# Editing a minibinder against an FMN-dependent NADH:quinone oxidoreductase

The target is an FMN-dependent NADH:quinone oxidoreductase from Actinomycetes. Its binding site combines a largely nonpolar stretch from Met179 to Ile194, the nearby Glu178, a loop from Gly140 to His149, and a recess around Arg12, Tyr97 and Asn98.

Target sequence: MPTLLHIDCSIRQDGSVTREITAIFAEEWRRAHPGGTYVYRDLGSSPIPHVDEAAVVAGLLAPQALTGEQRAARAVSEPLIDELRQAGTILLGVPMYNYSIPSALKAWFDRVTVKEHMIEDPAGEGLLTGKRTIVVSAQGGSYAPGTPHEHHDFHRPYLQALLEQIGLGRDVTFVHAEMTLAHSVPALAPFRPIADASREEAVKAVRALATGAPA

The 72-residue binder lays its second and third helices across this surface and extends its tail into the recess.

Starting binder: GVDFSNPEEVADYARERLKDVKSLEEIADIMYEVIEELEEAGYLSRFMMYVLSVVAMDVGQSKLGINYNYLN

All structures and outcomes here are model predictions, and experiments might show something different. Each candidate is made from, and compared with, the best design so far, called the template. Edits are always to the binder.

## Isoleucine 27 to arginine, tyrosine 32 to alanine, valine 51 to isoleucine

This candidate comes out far behind in the prediction. On the second helix, Arg27 only grazes the target's Ala187, where isoleucine packed, though Ala32 still meets Pro190. On the third, Ile51 sits closer against the target's Pro148. A charge may suit the nonpolar Ala187 patch poorly, but the edits cannot be separated.

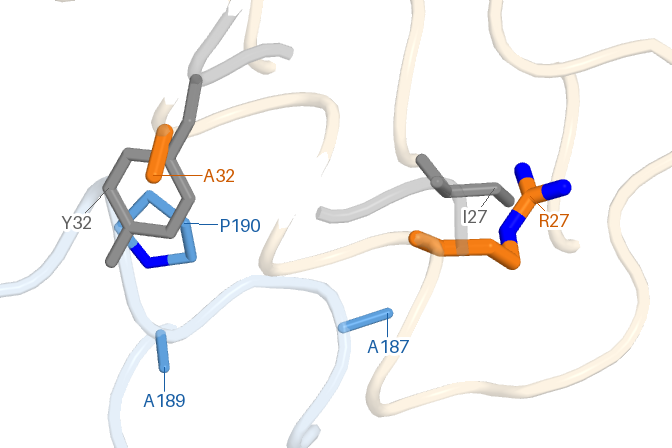
Tyrosine 32 to alanine and isoleucine 27 to arginine near Ala187 and Pro190, with old side chains gray, new ones orange and target residues blue. These views use one predicted model apiece and draw its polar contacts as dashes; the description keeps to bonds found in a majority of the models.

## Valine 54 to asparagine

Predicted binding is improved. Valine simply rested on the target's Pro148 and His149. Asparagine keeps that packing and adds hydrogen bonds to Thr147 and the backbone of Ser142 and His149. A short amide that both donates and accepts probably suits this loop's exposed polar groups. This becomes the template.

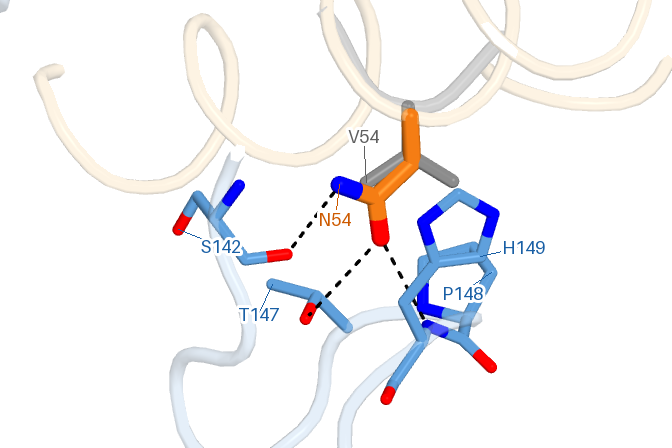
Valine 54 to asparagine beside the target's Ser142, Thr147, Pro148 and His149.

## Serine 53 to asparagine, valine 59 to alanine, asparagine 72 to proline

Predicted binding is essentially unchanged, and the template stays. Asn53 covers the target's Met179 and Phe191 as serine did, while position 59 makes no lasting contact either way. At the tail's end, Pro72 gives up hydrogen bonds to the target's Ser10, Tyr97 and Thr180 without a clear net cost.

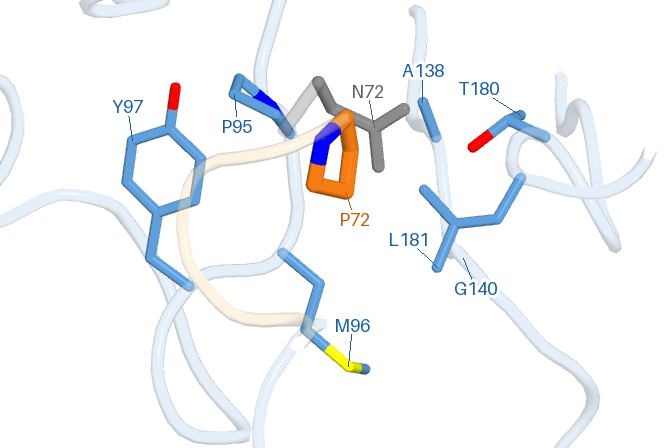
Asparagine 72 to proline near the target's Tyr97, Thr180 and Leu181.

## Leucine 24 to tryptophan, tyrosine 70 to arginine, asparagine 72 to glutamine

The candidate comes out about level in the prediction and is set aside. Trp24 takes over leucine's packing on the target's Pro186 and Ala187. Arg70 loses tyrosine's hold on Ile11, Tyr97 and Asn98, and Gln72 only brushes the recess. The contacts do not explain why loosening the tail is tolerated.

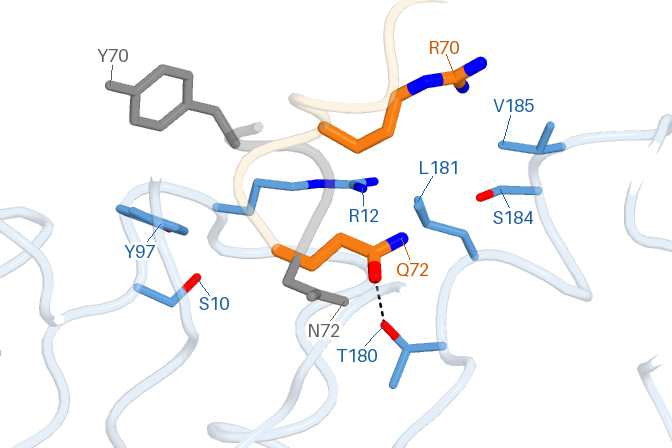
Asparagine 72 to glutamine and tyrosine 70 to arginine near the target's Arg12, Tyr97 and Thr180.

## Serine 53 to alanine, asparagine 54 to phenylalanine, asparagine 72 to aspartate

Together these edits are expected to hurt. Ala53 keeps serine's packing, and Asp72 finds hydrogen bonds to the target's Ser16, Val17 and Thr18. Phe54, however, merely leans on His149. Its ring cannot replace asparagine's hydrogen bonds to the loop, a plausible contributor to the loss.

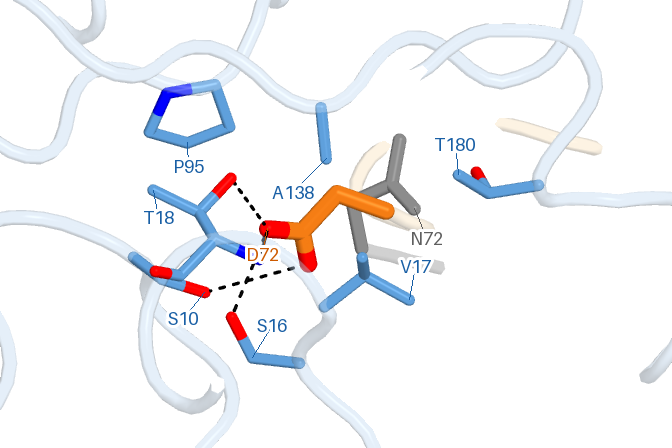
Asparagine 72 to aspartate among the target's Ser10, Ser16, Val17 and Thr18.

## Phenylalanine 47 to leucine, serine 53 to threonine, asparagine 54 to glutamate

Predicted binding is reduced. Leu47 keeps the target's Gly146 but loses Thr147, and Thr53 packs as serine did. Glu54 still hydrogen-bonds to Thr147 and the His149 backbone, but no longer to Ser142. A longer side chain with no donor may fit less well, though it is not tested alone.

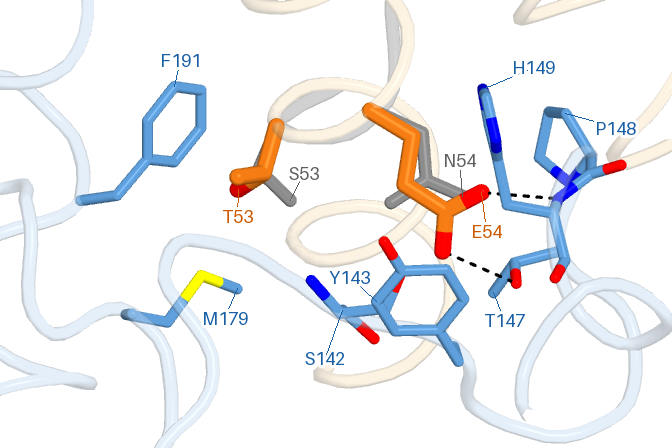
Asparagine 54 to glutamate and serine 53 to threonine near the target's Ser142, His149 and Met179.

## Asparagine 72 to proline

On its own, this edit comes out behind in the prediction. Proline packs against the target's Tyr97 and Ala138, but the hydrogen bonds to Ser10, Tyr97 and Thr180 disappear. Losing that polar anchor probably costs something, which the accompanying edits may have masked earlier.

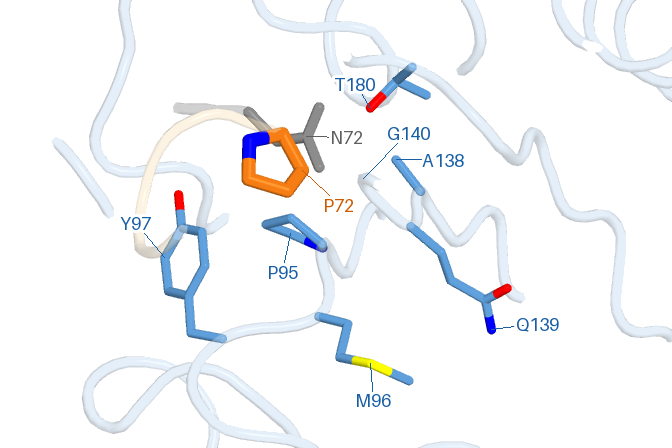
Asparagine 72 to proline beside the target's Tyr97, Ala138 and Thr180.

## Phenylalanine 47 to leucine

The predicted effect is neutral, so phenylalanine stays. Leucine touches the target's Gly146 and leaves Thr147, which the binder's Val51 now reaches. An aromatic ring seems dispensable here, suggesting that the earlier loss with Leu47 arose mainly at position 53 or 54.

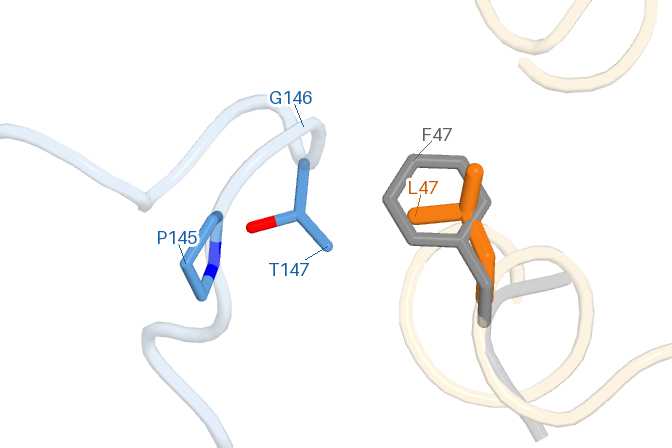
Phenylalanine 47 to leucine against the target's Pro145, Gly146 and Thr147.

## Phenylalanine 47 to alanine, serine 53 to glutamine, aspartate 58 to glycine

Predicted binding is sharply reduced. Gln53 gains a hydrogen bond to the target's Gly140 backbone, but Ala47 no longer reaches the loop and Gly58 loses aspartate's bond to His149. The binder's unedited Asn54 also lets go of Ser142 and Thr147. Trimming side chains on both sides of it probably loosens the whole grip, and glycine may weaken the helix.

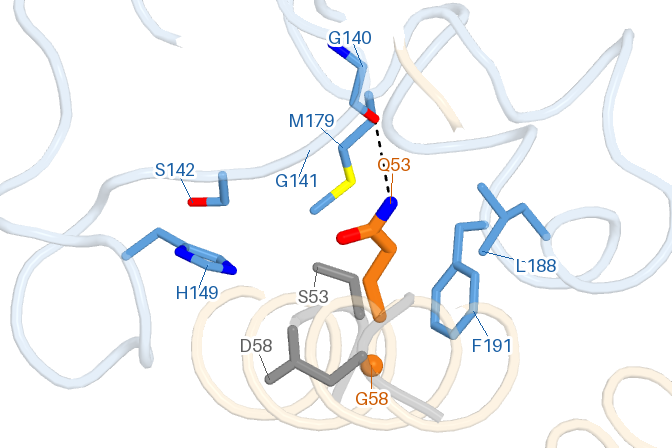
Serine 53 to glutamine and aspartate 58 to glycine near the target's Gly140 and His149.

## Leucine 24 to glutamate, tyrosine 50 to lysine, asparagine 72 to proline

This combination comes out ahead in the prediction, and all its edits enter the template. Glu24 still packs on the target's Pro186 and Ala187 and adds a hydrogen bond to the Ala187 backbone. Lys50 replaces tyrosine's hydrogen bond to the target's Glu178 with a salt bridge, while still lying against Ser142 and Ile194. Pro72 makes only glancing contact. Since proline alone was unfavorable, the gain probably comes from position 24, position 50 or both.

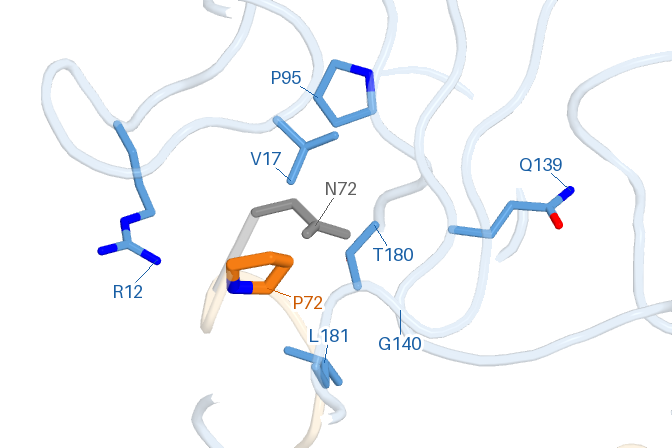
Asparagine 72 to proline near the target's Arg12, Thr180 and Leu181.

## Isoleucine 27 to leucine, serine 53 to leucine, alanine 56 to phenylalanine

The candidate falls behind in the prediction. Leu53 extends its packing to the target's Gly141 and Leu188, and Phe56 trades Phe191 for Leu188. Meanwhile Leu27 loses Ala187, and the binder's Glu24 detaches. The added bulk may displace the start of the second helix.

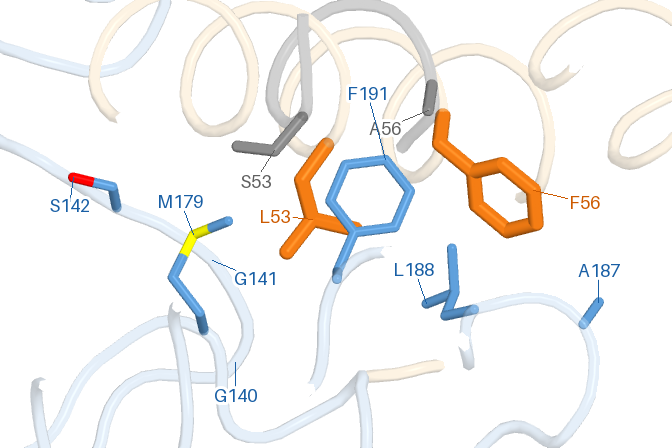
Serine 53 to leucine and alanine 56 to phenylalanine around the target's Met179, Leu188 and Phe191.

## Glutamate 25 to leucine, methionine 31 to arginine, proline 72 to aspartate

These edits are expected to hurt substantially. Position 25 remains peripheral. Arg31 inherits methionine's place on the target's Pro190 and Phe191, where a charge is probably costly. Asp72 hydrogen-bonds to Ser10, Ser16 and Thr18 in the recess, but the binder's Leu71 loses its bond to Arg12 and Glu24 its bond to Ala187.

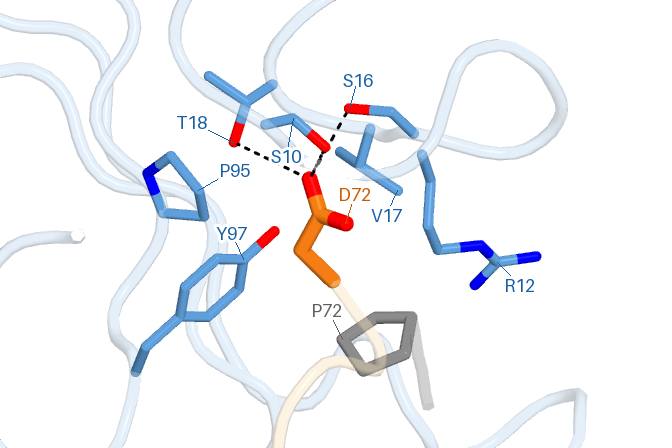
Proline 72 to aspartate among the target's Ser10, Ser16, Val17 and Thr18.

## Lysine 50 to arginine, serine 53 to tyrosine, asparagine 54 to valine

Predicted binding is about the same, and the template stands. Arg50 preserves the salt bridge to the target's Glu178. Val54 gives up the hydrogen bonds to the loop, while Tyr53 makes new ones to the backbone of Gly140, Met179 and Leu181. Gains and losses may cancel.

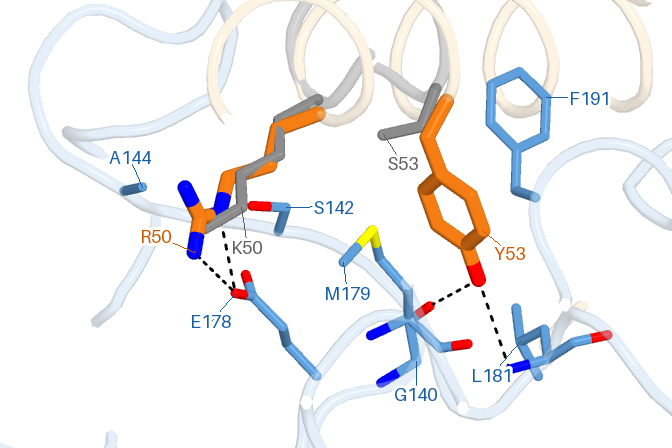
Serine 53 to tyrosine and lysine 50 to arginine near the target's Gly140, Glu178, Met179 and Leu181.

## Leucine 71 to lysine

The prediction shows no real change, and leucine is kept. The backbone hydrogen bond to the target's Arg12 goes, but lysine still packs on Leu181, presumably using its aliphatic stem.

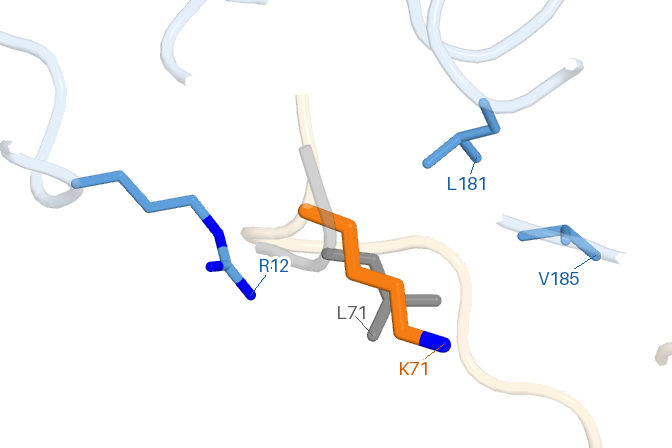
Leucine 71 to lysine beside the target's Arg12, Leu181 and Val185.

## Glutamate 24 to leucine, aspartate 58 to histidine, asparagine 69 to leucine

Here predicted binding is reduced. Leu24 keeps its packing but loses the hydrogen bond to the target's Ala187, and His58 barely reaches His149, which aspartate bonded. In the tail, Leu69 stays on the target's Asn98, now hydrogen-bonded only through backbone. Each edit removes a polar side-chain contact, so any could contribute.

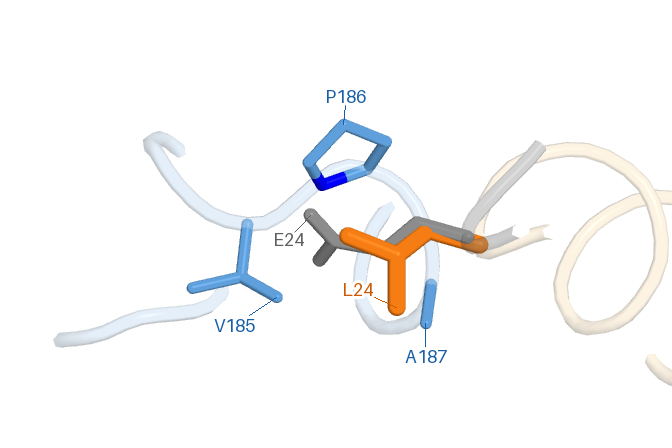
Glutamate 24 to leucine next to the target's Val185, Pro186 and Ala187.

## Serine 53 to asparagine

Predicted binding holds steady, so serine remains. Asparagine lies on the same target residues, Met179 and Phe191, and its amide finds no hydrogen-bond partner there.

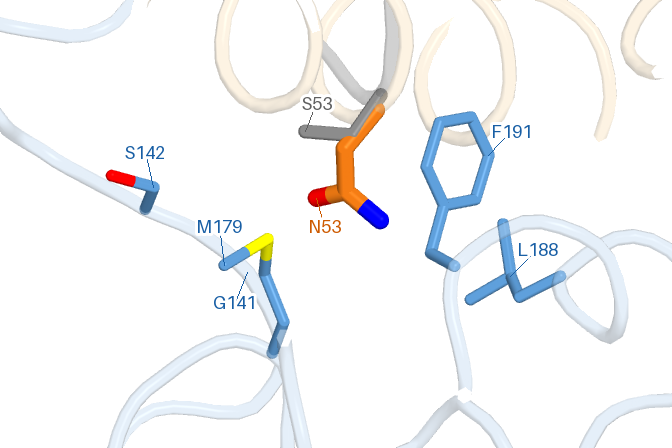
Serine 53 to asparagine against the target's Met179 and Phe191.

## Tyrosine 68 to tryptophan

This edit is expected to make little difference and is not kept. The larger ring spreads from the target's Leu181 onto Val185 and Leu188, but covering more nonpolar surface brings no evident advantage.

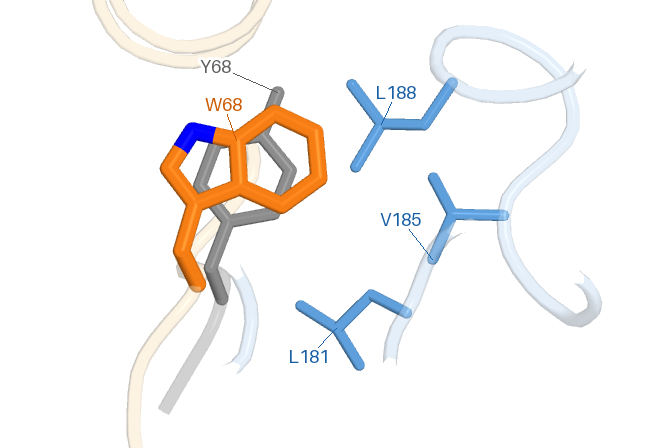
Tyrosine 68 to tryptophan over the target's Leu181, Val185 and Leu188.

## The resulting design

The best design carries Glu24, Lys50, Asn54 and Pro72. It comes out far ahead of the start in the prediction, with a confidently modelled interface.

Final binder: GVDFSNPEEVADYARERLKDVKSEEEIADIMYEVIEELEEAGYLSRFMMKVLSNVAMDVGQSKLGINYNYLP

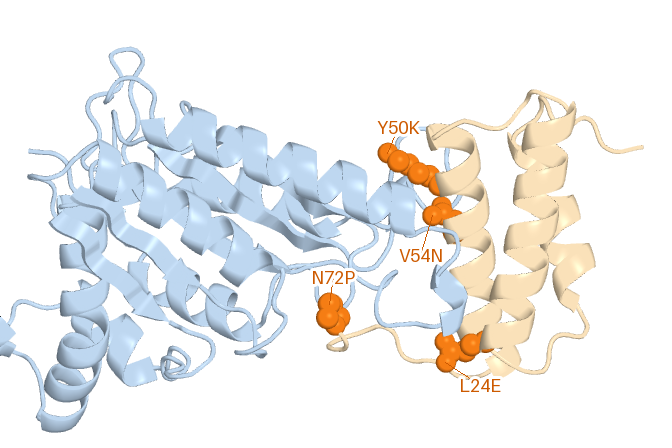
The final complex, with the target pale blue, the binder pale orange and side chains that differ from the start as orange spheres.

## What this target wants

The predictions most clearly favor a short amide at binder position 54, hydrogen-bonded into the target's Ser142 to His149 loop. They also favor keeping its supports: Asp58 and a sizeable nonpolar residue at 47. Glutamate at 24, bonded to the target's Ala187 backbone, and a positive charge at 50, facing Glu178, are favored as a pair. In the final model, the binder's Arg46 also forms salt bridges with Glu178 and Glu201.

Against the target's Ala187, Pro190 and Phe191, the predictions favor retaining the binder's nonpolar Ile27, Met31 and Ala56, with serine or asparagine sufficient at 53. The tail is more forgiving, although asparagine at 72 beats proline in the direct comparison.

Arginine at 27 or 31, combined bulk at 53 and 56, and stripped side chains at 47 and 58 all look worth avoiding, though each appears only alongside other edits. Extra contacts are no guarantee either: both candidates with a well-bonded Asp72 come out behind in the prediction.